Side-chain changes in a nanobody designed against the Pseudomonas MakABE toxin regulator

Target, the Pseudomonas regulator of the alpha-pore-forming tripartite toxin MakABE (possibly a single domain): MSSISALIVIDTDGALASGSAMDNAYLVDTKGYLGSWGEGTSTLNTVCQDGQVVIWSIAALNPNADVAITGFLGEMVSSGICRPSTNGPQGDQLWSGLVQSRQQFACFAYTVTLSVAGKSMSLNSSLKIA

Starting binder, a 122-residue nanobody: QVQLVESGGGLVQAGGSLRLSCAASGLGARILNSGWFRQAPGKEREFVAAININGITDYADSVKGRFTISRDNSKNTQYLQMNSLKPEDTAVYYCAALVFKRRPPREILEYWGQGTQVTVSS

Co-folded model of the target and the binder:
Amino acid sequence: MSSISALIVIDTDGALASGSAMDNAYLVDTKGYLGSWGEGTSTLNTVCQDGQVVIWSIAALNPNADVAITGFLGEMVSSGICRPSTNGPQGDQLWSGLVQSRQQFACFAYTVTLSVAGKSMSLNSSLKIA
Amino acid sequence: QVQLVESGGGLVQAGGSLRLSCAASGLGARILNSGWFRQAPGKEREFVAAININGITDYADSVKGRFTISRDNSKNTQYLQMNSLKPEDTAVYYCAALVFKRRPPREILEYWGQGTQVTVSS
Repeated sequence: MSSISALIVIDTDGALASGSAMDNAYLVDTKGYLGSWGEGTSTLNTVCQDGQVVIWSIAALNPNADVAITGFLGEMVSSGICRPSTNGPQGDQLWSGLVQSRQQFACFAYTVTLSVAGKSMSLNSSLKIA
Repeated sequence: QVQLVESGGGLVQAGGSLRLSCAASGLGARILNSGWFRQAPGKEREFVAAININGITDYADSVKGRFTISRDNSKNTQYLQMNSLKPEDTAVYYCAALVFKRRPPREILEYWGQGTQVTVSS
């Protein structure tokens, strides 16, 4: 089973000005170019299959801005569907998790916790298991 | 307007190599994802390889280990090194990119190149 890369793109200027990463985030994946993204919507999701590994990464729209993923919480994590972790020497550059549907083919909400130029922020997303 | 310009296609014998290039041009554009798709006669277009702004790569199973995608961030150019080519790799190869429009309204746009023919003879 292949992996799916999910790229979170943050407009850091907008996020800092508004206090909301949620309204300034885009989600892009590598497999379809037809994957979901939203102009700051709370309904960003990634479609995957049971047994796939999802790899999350983050980039700032402004290439000089400092952004990082700091963690994951929510139903996706607490239910054990997917528990992302980071394994690299960089610590917070790449996060990955194995999807274990537990025979539940639905959408599972999660919250990504972030550092945006040193400020703690979060955004909500979902993982749809098809 | 962003334009994608492909180069490097051609005729090569099985076991040979080719390197495809895809240069993006256009003011105010930033490439978030780029990659290659291919279409053989009578078949649907299929994914080959992709690389995102962070350098994360992904490959179709049929090319993994033989093809390598890379990117030169300073030139908005991505490359597909194709080694150990097989007749089954014969197709028109299309460069594609997801590009962020820097000026408002903020949006992500999808661009495609015109395609370049790769032919692998037995």

The site combined target strands, bearing L7, V9, Y26, V28 and S57, with loops bearing D11, T30, L34, L61 and L94. The binder approached it mainly through its three variable loops, CDR1, CDR2 and CDR3. Numbering is sequential along each chain, not by an antibody scheme. All structures and binding effects were computed and would need confirming by experiment. Each round applied one or more swaps to the template, meaning the best design up to that point.

Round 1. The swaps S34I (CDR1), N52I (CDR2) and F100W (CDR3) were together predicted to be deleterious. Binder F100 had rested against target Y26 and L61, while N52 had only grazed the target and S34 had made no lasting contact. The variant could not be placed reliably, so no individual swap could be blamed. The starting design remained the template.

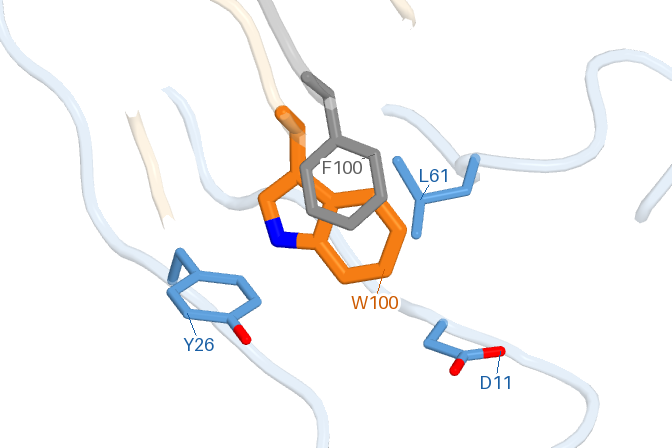
Binder F100W beside target D11, Y26 and L61, with the old side chain gray, the new one orange and target residues blue. The close-ups each come from a single predicted structure, whose polar contacts are dashed; a bond that most other predictions lack is treated as absent in the text.

Round 2. Combining N33K and S34V in CDR1 with I56P in CDR2 was predicted to destabilize the complex severely. Binder N33 had hydrogen-bonded to the backbone of target D29, and binder I56 had lain against target L94. A new charge or a backbone-constraining proline could each have interfered, but no dependable binding mode emerged to distinguish them. All three swaps were discarded.

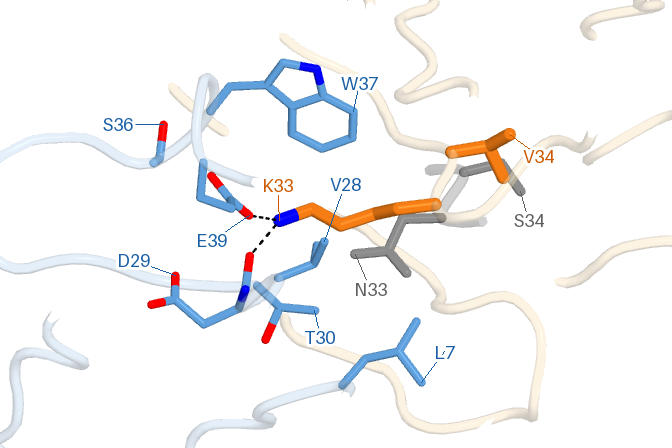
Binder N33K and S34V near target V28, D29 and T30.

Round 3. With N33I in CDR1, predicted affinity was higher. The isoleucine gave up the hydrogen bond to target D29 and packed against target V28 and T30 instead. The binder framework also gained contacts, including F37 with target L34 and F47 with target K31. Covering this partly nonpolar patch was apparently worth more than the hydrogen bond, and N33I entered the template.

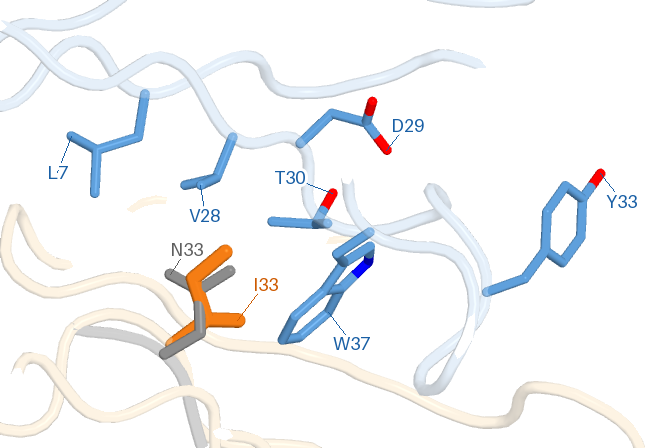
Binder N33I among target V28, D29 and T30.

Round 4. R30F, in CDR1, was predicted to be neutral. The arginine had hydrogen-bonded to the backbone of target A60 and L61 and touched P63, whereas the phenylalanine simply leaned on L61. Nonpolar contact seemed able to stand in for those polar bonds. The template kept R30.

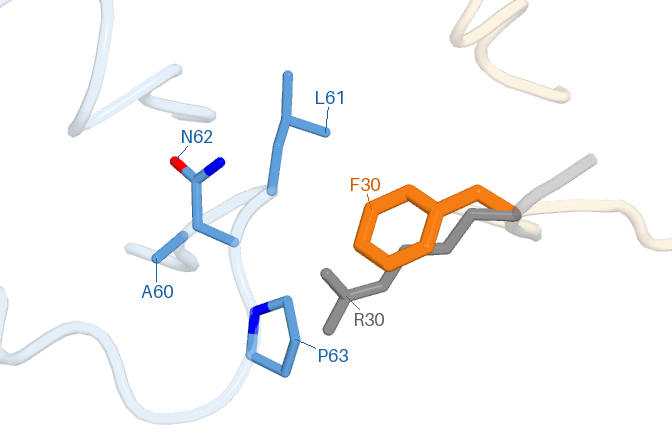
Binder R30F next to target A60, L61 and P63.

Round 5. The CDR2 swap N52L was predicted to stabilize the complex. Binder N52 had by then formed a hydrogen bond with target S57, and leucine exchanged it for packing against target L7. Binder D58 gained a hydrogen bond to target S5, and binder L98 and I108 reached target V28, although binder I53 slipped off L7 and some backbone hydrogen bonds were lost. Leucine probably suited the nonpolar L7 side chain better than an amide did. N52L was carried forward.

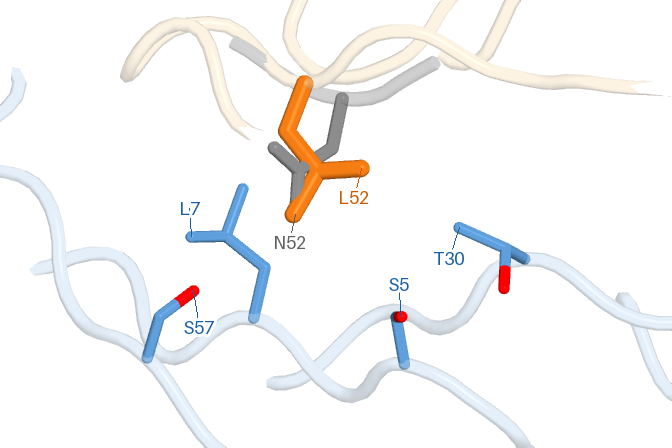
Binder N52L with target S5, L7 and S57.

Round 6. Predicted affinity was lower with I56W in CDR2. Tryptophan kept the contact with target L94, added one with target I55 and hydrogen-bonded to target S5. However, binder N54 lost its bond to the backbone of target I58, and binder I33 left target T30. The large ring may have gained its own contacts at its neighbours' expense. It was not adopted.

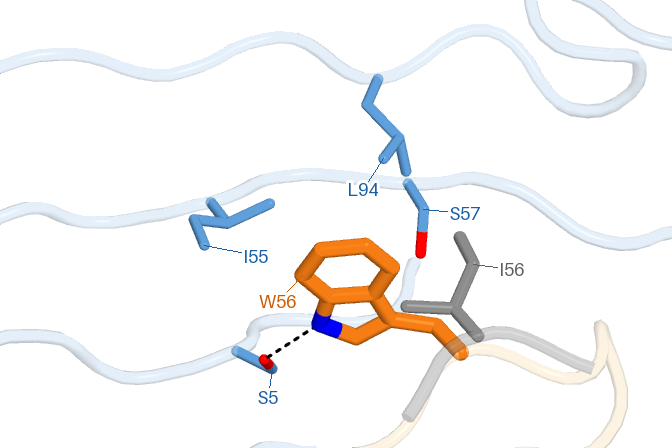
Binder I56W alongside target S5, I55 and L94.

Round 7. A50G, in CDR2, left predicted affinity essentially unchanged. Removing the methyl group ended a contact with target T30, while binder L98 picked up target Y33. The small alanine contact seemed dispensable, but the template stayed as it was.

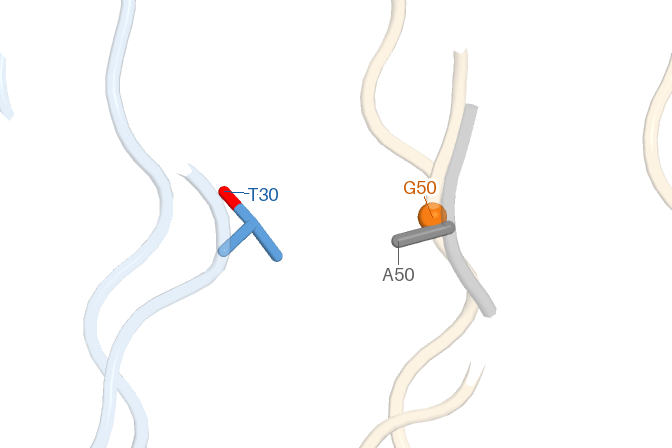
Binder A50G near target T30.

Round 8. R30Y and L32Q in CDR1, with D58Y in CDR2, were predicted to be strongly deleterious. Binder R30 had engaged target L61, and binder L32 had packed against target V9. Binder D58 had hydrogen-bonded to target S5 and T30 and formed a salt bridge with target K31. The variant's placement was too uncertain to assign new contacts. Since an aromatic residue had been tolerated at position 30, the other two swaps were the likelier causes. None was kept.

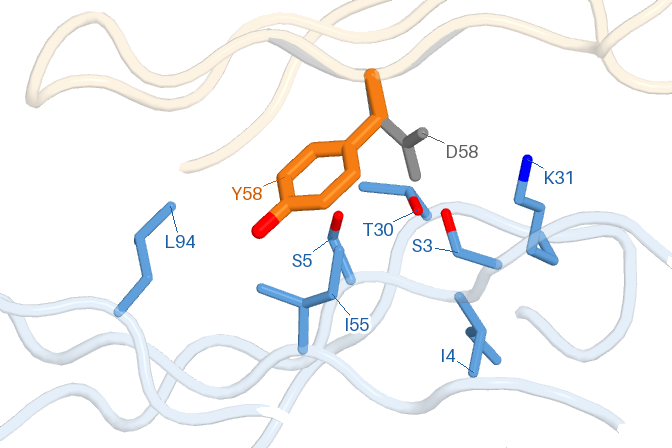
Binder D58Y near target S5, T30 and K31, with the variant laid onto the earlier design's pose.

Round 9. R30I in CDR1, together with I53M and I56V in CDR2, was predicted to be beneficial. Binder I30 packed against target L61 without the arginine's backbone hydrogen bond, and the smaller V56 still reached target L94. Where binder I53 had only brushed target L7 and A59, the longer, flexible methionine settled against both. That closer fit was a plausible contributor, although the swaps were not tested separately. All three joined the template.

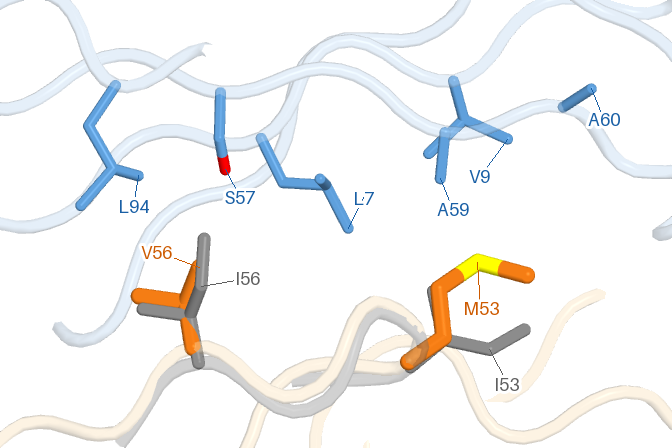
Binder I53M and I56V with target L7, A59 and L94.

Round 10. The CDR3 swaps P105L, L109Y and E110Q were jointly predicted to be neutral. Binder positions 105 and 109 had no persistent target contact before or after, and position 110 merely shifted a glancing contact from target G32 to Y33. These side chains appeared peripheral. Gains elsewhere, including a salt bridge from binder R102 to target D11, brought no clear predicted benefit, and the swaps were dropped.

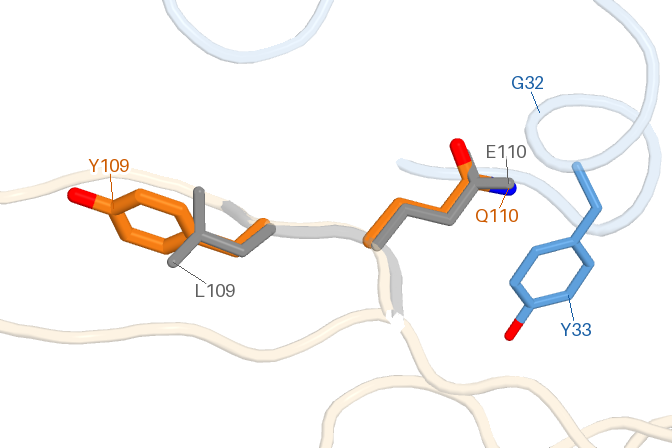
Binder E110Q and L109Y near target G32 and Y33.

Round 11. F100G, in CDR3, made little difference to predicted affinity. The ring had packed against target Y26 and L61, and glycine scarcely reached Y26. Neighbouring residues may have compensated: binder L32 met Y26, the backbone of binder K101 hydrogen-bonded to it, and binder M53 moved from target L7 and A59 to L61. The template retained F100.

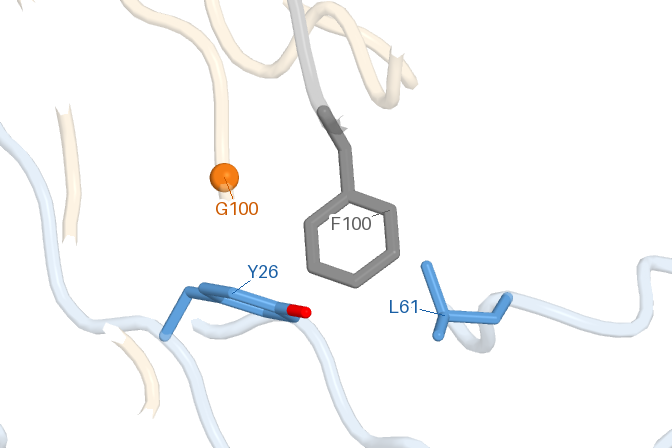
Binder F100G beside target Y26 and L61.

Round 12. L98G, in CDR3, was predicted to destabilize the complex. Leucine had covered target V28 and L34, and glycine made no stable contact. The binder shifted, losing the hydrogen bonds from its N54 to target I58 and from its D58 to target S5. The leucine therefore seemed to help seat the whole interface, and it stayed in the template.

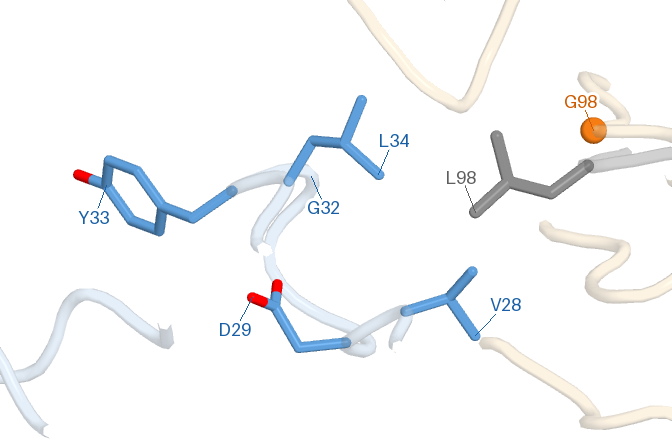
Binder L98G with target V28, Y33 and L34.

Round 13. The CDR3 swap I108V was predicted to be neutral. The shorter side chain kept target Y26 but exchanged V28 and L34 for G40. The binder moved, bringing its I33, F37 and A96 against target W37, which may have offset the lost packing. The template was unchanged.

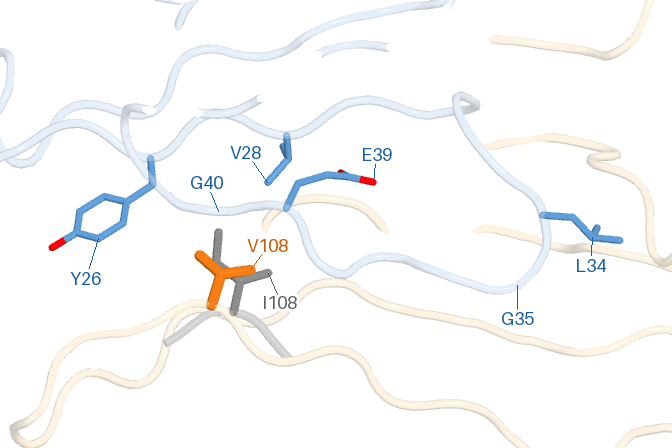
Binder I108V among target Y26, V28, L34 and G40.

Round 14. Predicted affinity was far lower with D58I in CDR2 plus L98M and L109D in CDR3. Binder I58 still touched target S5, but its side chain could not make the aspartate's hydrogen bonds to S5 and T30. Binder M98 lay against target W37 instead of V28 and L34, and position 109 remained out of contact. The binder shifted, and its N54 lost the bond to target S57. Either lost anchor could have contributed, and the set was rejected.

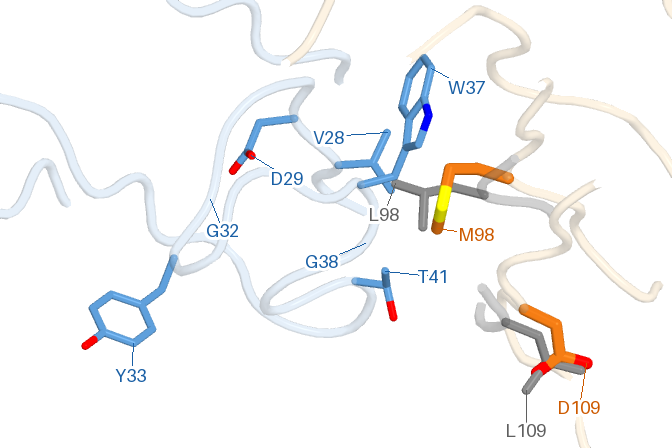
Binder L98M and L109D near target V28, Y33 and W37.

Round 15. V56A, in CDR2, was predicted to be deleterious. Valine had packed against target L94, which alanine hardly reached. Taken with the tryptophan result, this suggested that the position needed a medium-sized nonpolar side chain. V56 was retained.

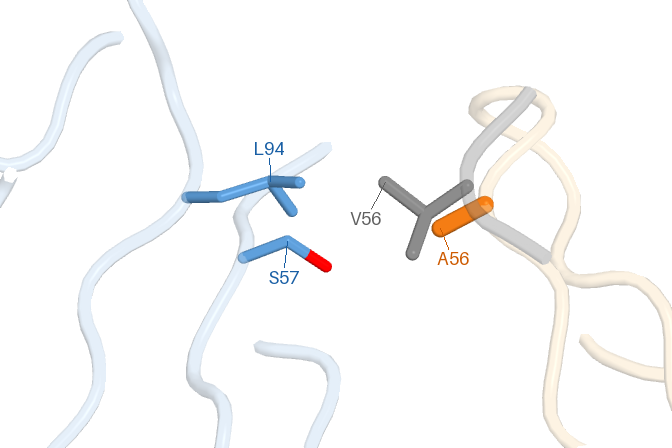
Binder V56A next to target S57 and L94.

Round 16. The CDR2 swap N54Y was predicted to destabilize the complex markedly. Asparagine had hydrogen-bonded to target S57 and the backbone of target I58. Tyrosine made neither bond and rested on target A59 as the binder moved. The compact amide probably held CDR2 in register with this strand in a way the bulky ring could not. The template kept N54.

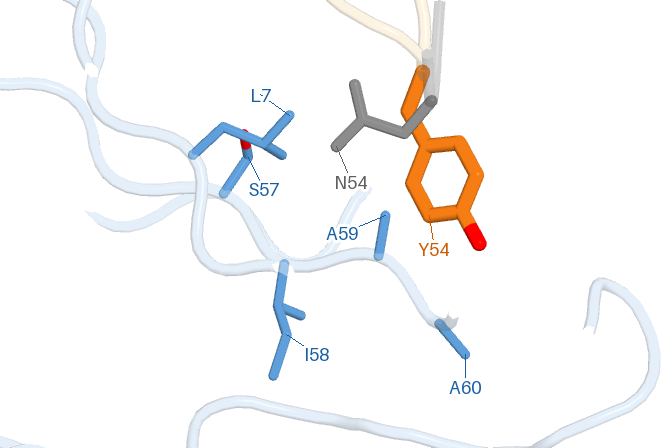
Binder N54Y with target S57, I58 and A59.

Round 17. With L32R in CDR1, predicted affinity was much lower. Leucine had packed against target V9, whereas arginine found no steady partner. The binder shifted so that its F100 took over V9, while its I33 lost target D29 and its N54 lost the bond to target I58. A charged group was probably ill suited to this nonpolar spot, and the swap was discarded.

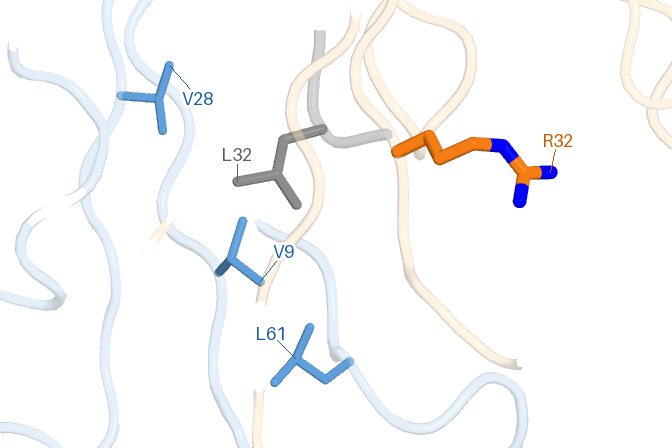
Binder L32R near target V9, V28 and L61.

Round 18. L32K, at the same CDR1 position, was predicted to be strongly deleterious. Lysine also failed to engage the target, and binder F100 again moved onto target V9. The displaced binder lost the hydrogen bonds from its N54 to target I58 and from its D58 to target S5. Both results, like the glutamine-containing variant of round 8, were consistent with a need for nonpolar packing here. L32 was retained.

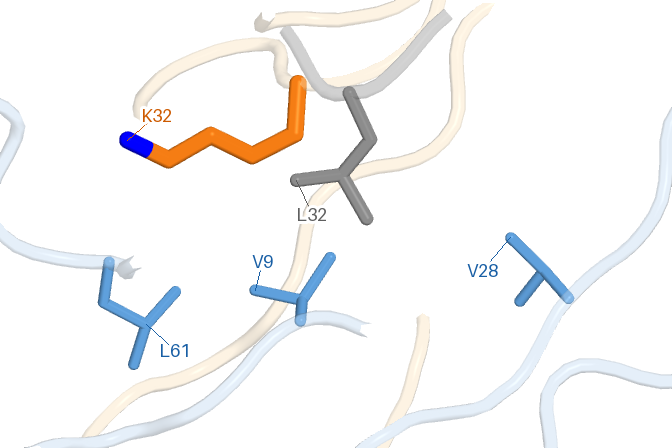
Binder L32K near target V9, V28 and L61.

The best design was the template from round 9, carrying R30I, N33I, N52L, I53M and I56V. Its predicted affinity was far higher than that of the starting binder, and its interface was modelled with confidence.

Final binder: QVQLVESGGGLVQAGGSLRLSCAASGLGAIILISGWFRQAPGKEREFVAAILMNGVTDYADSVKGRFTISRDNSKNTQYLQMNSLKPEDTAVYYCAALVFKRRPPREILEYWGQGTQVTVSS

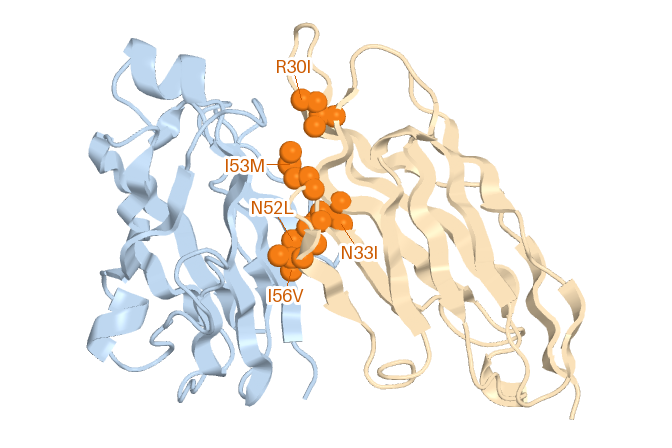
The whole final complex, with the target pale blue, the binder pale orange and the side chains that differ from the start as orange spheres.

Against this target, the predictions favored aliphatic side chains over the nonpolar surface: binder L32 on target V9, I33 on V28, L52 on L7, V56 on L94, and L98 on V28 and L34. Binder I30 on target L61 and M53 on L7 and A59 fitted that pattern, though their benefit was predicted only as part of a set. Short polar side chains were favored at binder N54, bonded to target S57 and I58, and, on less direct evidence, at binder D58, bonded to target S5 and T30. Binder positions 50, 100, 105 and 108 to 110 tolerated some change, and the salt bridge from binder R106 to target D11 went untested. The predictions argued against positive charge at binder position 32, a bulky ring at 54, a very large or very small residue at 56, and removal of the side chain at 98.